# Fitting a nanobody to a HIT family protein

A tyrosine on a loop marks this site on the target, a HIT family protein from Bacillaceae. Around it lie strand residues, a loop bearing a lysine, and a leucine-rich helix. The binder was a 113-residue nanobody.

Target sequence: METCIFCEIIHKKAEAYIIYENELVCCFLDKFPINKGHVLVVPKKHYQEFSEVDGKSLNEVILISQKVAISLENLLNTDGITIMQENGIFKDVEHYHMHIIPRFKGDGFSW

Starting nanobody: DVQLVESGGGLVQPGGSLRLSCAASESISKFYLMAWYRQGPGEQRELVAVILSDDSTNYADSVKGRFTISRDNAKNMVYLLMSNLRPEDTAVYYCNRGLLGPWGQGTQVTVSS

Predicted complex (target, then binder):
Amino acid sequence: METCIFCEIIHKKAEAYIIYENELVCCFLDKFPINKGHVLVVPKKHYQEFSEVDGKSLNEVILISQKVAISLENLLNTDGITIMQENGIFKDVEHYHMHIIPRFKGDGFSW
Amino acid sequence: DVQLVESGGGLVQPGGSLRLSCAASESISKFYLMAWYRQGPGEQRELVAVILSDDSTNYADSVKGRFTISRDNAKNMVYLLMSNLRPEDTAVYYCNRGLLGPWGQGTQVTVSS
Repeated sequence: METCIFCEIIHKKAEAYIIYENELVCCFLDKFPINKGHVLVVPKKHYQEFSEVDGKSLNEVILISQKVAISLENLLNTDGITIMQENGIFKDVEHYHMHIIPRFKGDGFSW
Repeated sequence: DVQLVESGGGLVQPGGSLRLSCAASESISKFYLMAWYRQGPGEQRELVAVILSDDSTNYADSVKGRFTISRDNAKNMVYLLMSNLRPEDTAVYYCNRGLLGPWGQGTQVTVSS
């Protein structure tokens, strides 16, 4: 049985800077941020793919992502926010998560 | 869980100064951010000032030039120095190391003549 680092963070077995959590989601800073303040919004239940996430968890991820994005805009005086997720072979961790990425003019990030 | 305790509030005249303190139960050198928020009567809680782990700071437009956030890692304290206080600065002030709570009891600042 493979160990999931996000599950370990959620269960307090691994260290992370947790900025918010409730019964359904855990939000923490990305260890390798694209930009200052890069947050991951992660359902506490372990799902690998977006298509597997139950409706209640999915709704909470979206709602909390909105609140996190608003807070980051104010706190870091951002020029924008990129909200993204990856699935399949492109994700780094086999636990569904949403990226909330503060954006700044000239930050070099593009699609 | 980290405990954060706000103190230093009180009654002050317009134009006066106060220093608020936030004592943490864990080493603040490990925190990515520390922030002060405030909530005035009948208002939503708003960001006042933030200090990041690299000591960079940001302030709400309404307090720029009057308030200074700082920290003392040796004393495990975060401060908000408030100068040239105005009646509209009246609020309960909260410190926090995250974005959405949880919130402590805060410390009341009242600016009135």

Nothing here was measured: the structures were computed, and every verdict on binding is a prediction drawn from a modelled interface. Residues are numbered sequentially along each chain, not by an antibody scheme. All mutations were in the binder, and each round was built on and compared with the reference, the best design up to that point.

## Round 1: Y32→N + L100→K

Y32 in CDR1 lay against target Y17, L29 and G37 and hydrogen-bonded to the G37 backbone. L100 in CDR3 met target Y20 and K67. The call for this pair was that predicted binding fell sharply, and no reliable pose emerged. Losing the ring or bringing a positive charge near target K67 could each have been costly.

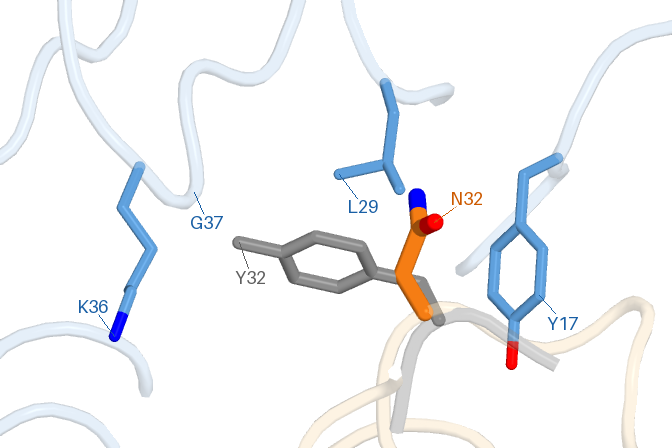
Y32→N on the reference pose near target Y17, L29, K36 and G37, with the old side chain gray, the new one orange and target residues blue. In every panel, a dashed line is a polar contact in that particular model; only those that persist from model to model count as bonds in the text.

## Round 2: Y32→R

Here the tyrosine facing target Y17, L29 and G37 was changed alone. Evaluated in the model, the mutation hurt binding badly. The variant could not be placed with confidence, probably because a flexible, charged chain suited this largely nonpolar patch poorly.

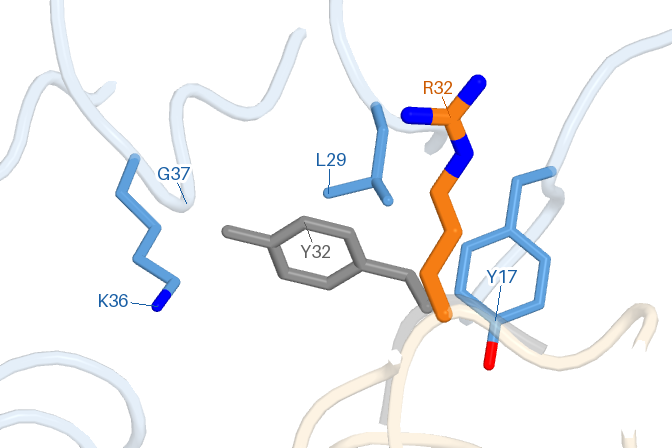
Y32→R beside target Y17, L29, K36 and G37.

## Round 3: L52→M + R97→F

L52 in CDR2 rested on target K36 and L76, and R97 in CDR3 made a backbone hydrogen bond to target Y17. This form was predicted to perform worse than the reference. Its pose was uncertain, and neither mutation could be singled out as the cause.

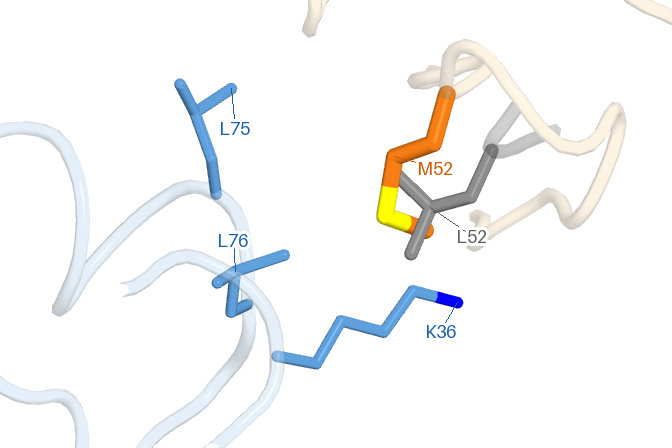
L52→M beside target K36, L75 and L76.

## Round 4: V50→L + L52→Y

V50 in CDR2 touched target L75, next to the contacts of binder L52 with target K36 and L76. The substitutions greatly reduced predicted affinity and left no dependable pose. Enlarging both neighbours may have crowded the end of the target helix.

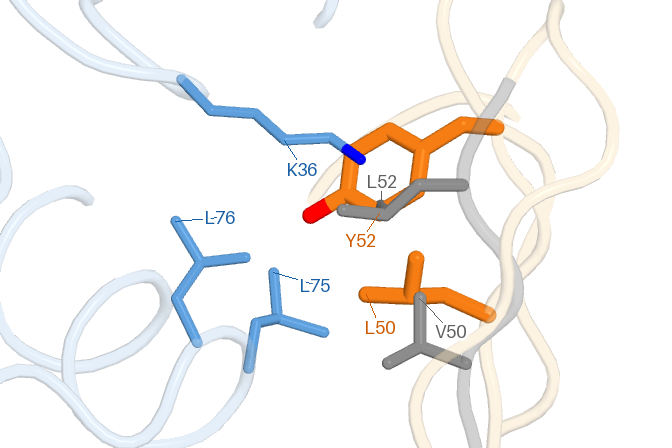
V50→L + L52→Y beside target K36, L75 and L76.

## Round 5: Y32→W

Tryptophan replaced the ring that met target Y17, L29 and G37. Predicted binding came out flat, so the reference stayed.

W32 kept those neighbours and reached target I19 and L72, but lost the hydrogen bond to G37. Binder L52 left target L76, and binder R97 traded its bond with target Y17 for one to the I18 backbone. Added nonpolar contact apparently balanced the losses.

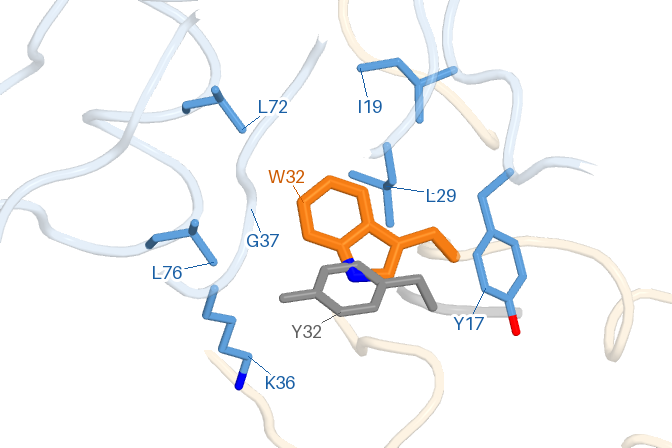
Y32→W among target Y17, I19, L29, K36, G37, L72 and L76.

## Round 6: S56→H + L99→F

S56 in CDR2 only grazed target K36, while L99 in CDR3 sat against target I19, S71 and L72. When binding was modelled, the pair did it serious harm. Without a trustworthy pose, crowding by either new ring remained only a guess.

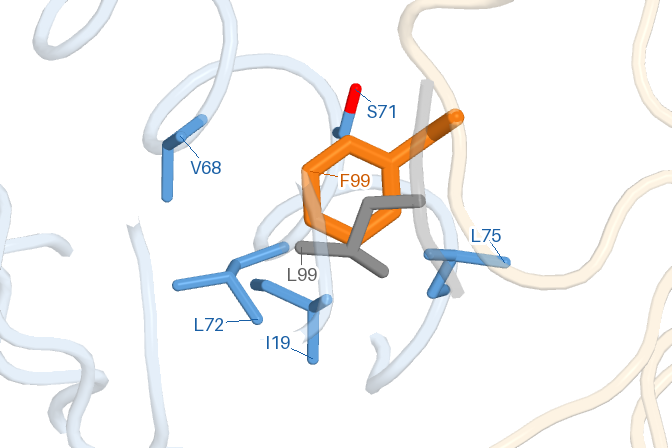
L99→F beside target I19, V68, S71, L72 and L75.

## Round 7: F31→L + V50→A

F31 in CDR1 brushed target Y17, and binder V50 lay on target L75. The variant's predicted performance was on a par with the reference, and it was not kept. L31 settled against Y17 and A50 still reached L75, suggesting that both positions could accept something smaller.

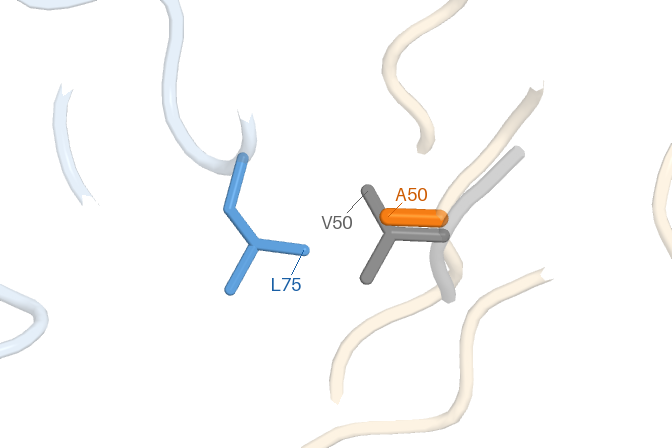
V50→A beside target L75.

## Round 8: F31→Y + L33→A

Binder F31 had little contact with target Y17. L33, also in CDR1, bonded to Y17 through its backbone and touched target L75. These substitutions reduced predicted affinity, and the pose was unresolved. Alanine may have left a gap beside L75, although the change at 31 could also have contributed.

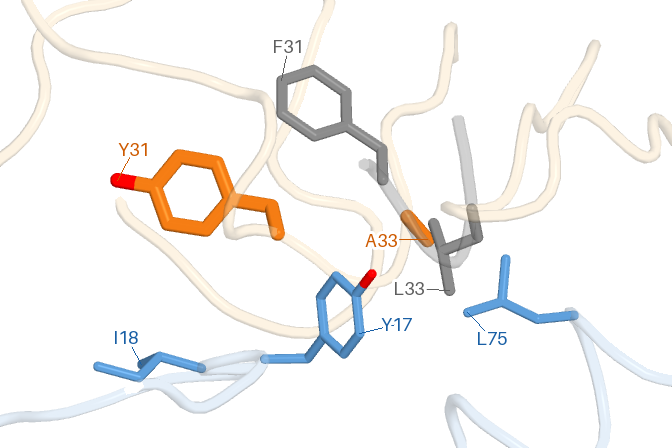
F31→Y + L33→A beside target Y17, I18 and L75.

## Round 9: V50→I

The valine facing target L75 gained a single carbon. The prediction was a steep drop in binding, with no credible pose. Since alanine had been tolerated and the leucine-containing variant had fared badly, space at position 50 seemed tight.

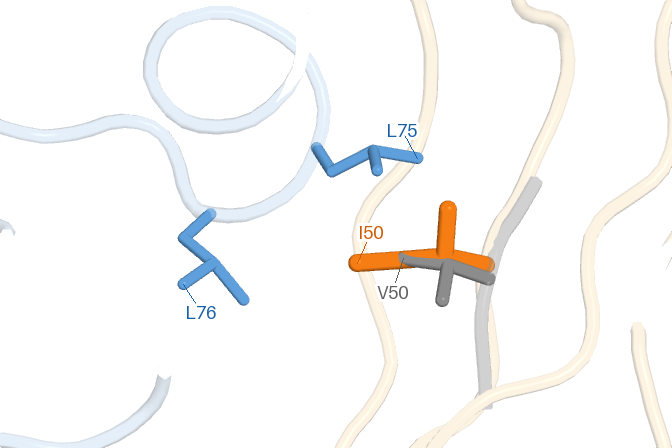
V50→I beside target L75 and L76.

## Round 10: L33→Y + G98→M

Binder L33 touched target L75 and made a backbone bond to target Y17, while G98 in CDR3 scarcely reached target I19. In the computed evaluation the pair helped binding greatly, and it became the reference.

Y33 contacted target I19 and L75, and M98 spread across target I18, I19 and Y20. Binder Y32 gained target I19, and binder L99 exchanged target L72 for V68. The backbone bonds from binder 33 and 97 to Y17 disappeared. Covering more nonpolar surface probably outweighed that loss, but the credit could not be divided between the mutations.

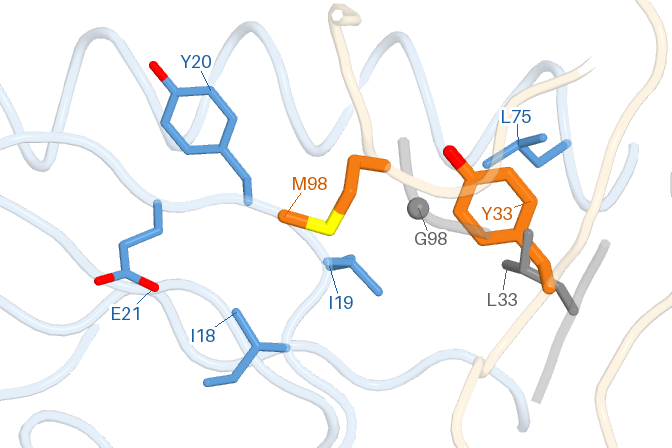
L33→Y + G98→M beside target I18, I19, Y20, E21 and L75.

## Round 11: A35→M

Binder A35 sat at the fringe of target L75. The methionine form was expected to perform worse than the new reference. M35 and binder L99 both gained contact with L75, while binder Y32 lost target I19. The contacts did not clearly explain the decline.

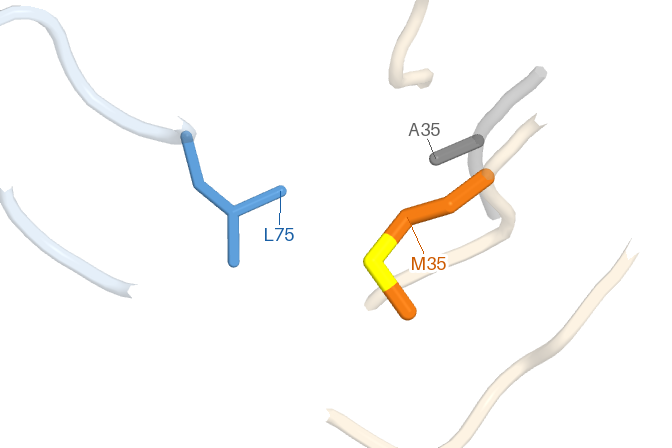
A35→M beside target L75.

## Round 12: Y32→T

Binder Y32 now touched target Y17, I19 and L29 and still bonded to the G37 backbone. The substitution cut predicted affinity heavily, and the model found no convincing placement. Threonine was presumably too short to fill the space left by the ring.

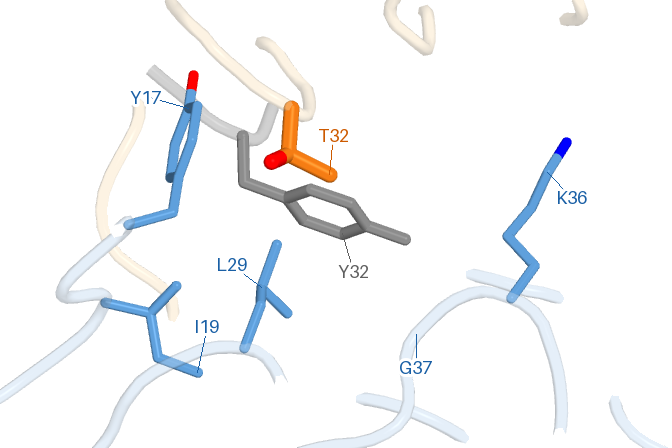
Y32→T beside target Y17, I19, L29, K36 and G37.

## Round 13: Y32→Q + S56→H

Binder Y32 held those same contacts, and binder S56 by now hydrogen-bonded to target K36. The computed verdict was that binding went far down, with the pose in doubt. This matched the other nonaromatic replacements at 32, though histidine, never tested alone, may have added to the damage.

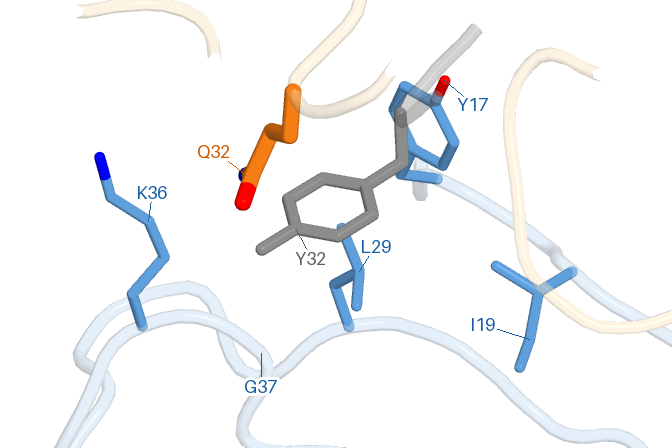
Y32→Q beside target Y17, I19, L29, K36 and G37.

## Round 14: F31→M + N58→Q

Binder F31 skimmed target Y17, and N58 in CDR2 hydrogen-bonded to the backbone of target L75. Modelling showed the pair hurting binding severely.

M31 remained peripheral, while Q58 bonded instead to the backbones of target L76 and N77 and leaned on L76. Binder S56 lost its bond to target K36, binder Y32 swapped target I19 for G37, and binder L99 regained target L72. The longer amide may have displaced CDR2, but it was not tested separately.

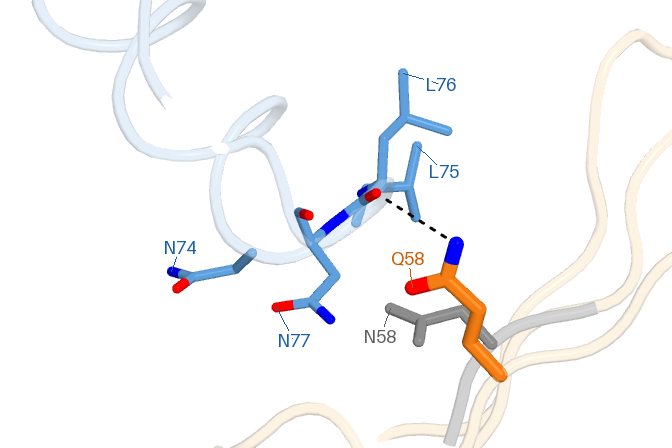
N58→Q beside target N74, L75, L76 and N77.

## Round 15: L99→F

Binder L99 shared a backbone-to-backbone hydrogen bond with target I19 and touched I19, V68 and S71. The phenylalanine form fell below the reference in predicted binding. F99 kept all of this and added target L72 and L75, while binder Y32 lost target I19. The ring may have been too bulky between strand and helix, which would also fit round 6.

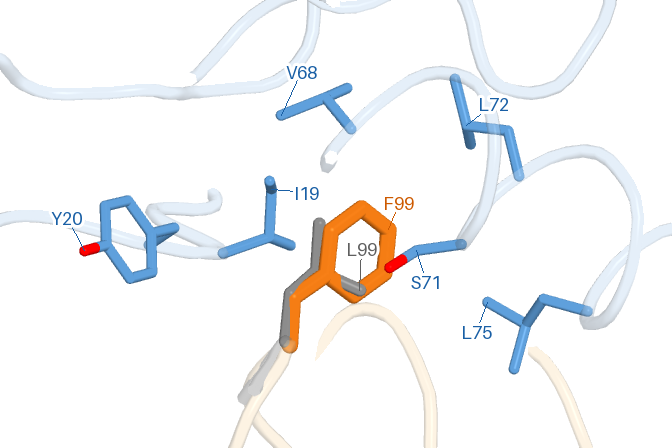
L99→F among target I19, Y20, V68, S71, L72 and L75.

## Round 16: S53→N

S53 in CDR2 lay just within reach of target Y17. The substitution enhanced predicted affinity and was carried forward. N53 formed a hydrogen bond to Y17, probably because the amide reached farther than the serine hydroxyl. Binder Y32 lost target I19 here too, so that loss alone was a weak explanation for earlier declines.

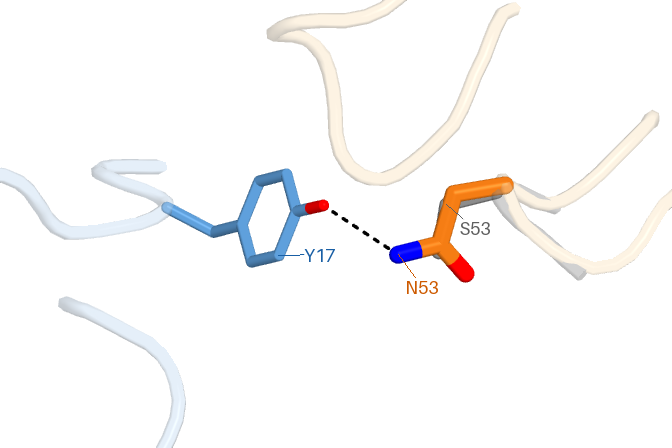
S53→N beside target Y17.

## Round 17: L99→I

Binder L99 still touched target I19, V68 and S71. The call was that predicted binding stayed level, and the reference was unchanged. I99 preserved these contacts and the backbone bond to I19, and added target Y20. An aliphatic side chain of the same size seemed to serve equally well.

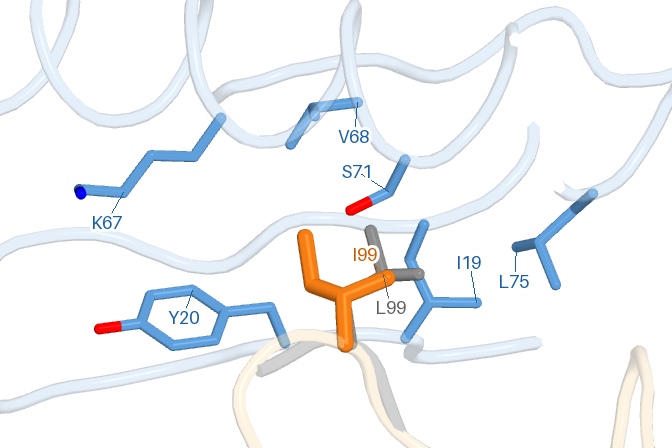
L99→I among target I19, Y20, K67, V68, S71 and L75.

## Round 18: L52→F + L99→I

Binder L52 lay against target K36 and L76, and binder L99 against target I19, V68 and S71. Evaluated together, the mutations helped predicted binding, and both were kept.

F52 added target L75 to the leucine's contacts. I99 retained its backbone bond but shifted its side-chain contact from target I19 to Y20, and binder Y32 gained target G37. Because L99→I alone had been neutral, the gain probably came from the ring covering more of the helix end. The poor variants with methionine or tyrosine at 52 had each carried another mutation, so they did not rule this out.

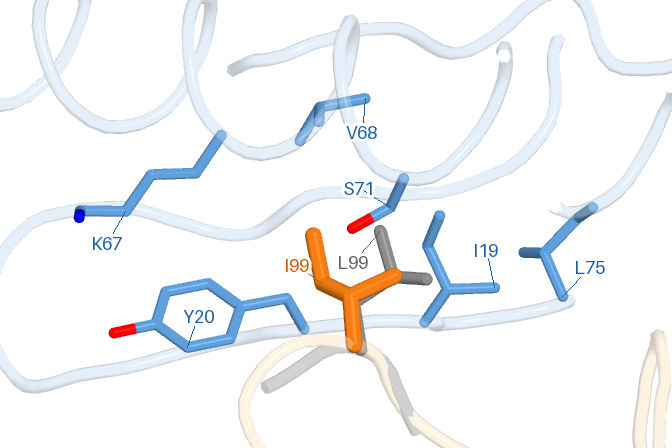
L99→I with target I19, Y20, K67, V68, S71 and L75.

## The resulting design

The best design carried L33→Y + L52→F + S53→N + G98→M + L99→I. It was predicted to bind far better than the starting nanobody, and its interface was modelled with confidence.

Final nanobody: DVQLVESGGGLVQPGGSLRLSCAASESISKFYYMAWYRQGPGEQRELVAVIFNDDSTNYADSVKGRFTISRDNAKNMVYLLMSNLRPEDTAVYYCNRMILGPWGQGTQVTVSS

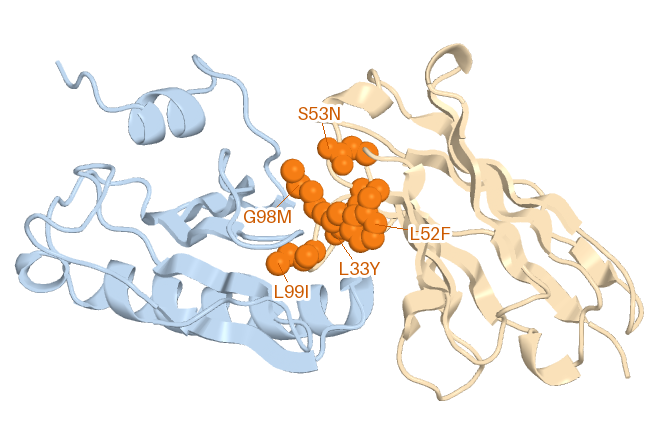
The whole final complex, with the target pale blue, the binder pale orange and side chains that differ from the start as orange spheres.

## What this target wants from a binder

The predictions favor an aromatic residue at binder position 32, against target Y17, L29 and G37. Around target L75 they favor nonpolar cover from binder Y33, F52 and framework L47, with nothing larger than valine at 50. Along target I18 to Y20 and the adjacent helix, they favor binder M98, leucine or isoleucine at 99, and the retained L100.

Polar side chains completed the modelled interface: binder N53 bonded to target Y17, binder N58 to the target L75 backbone, and binder S56 to target K36, which also formed a salt bridge with binder D54.

The predictions argue against nonaromatic polar or charged residues at 32, extra bulk at 35, 50 or 99 and, less certainly, longer side chains at 56 or 58. They favor side chains sized to their space, since added contacts alone did not ensure better predicted binding.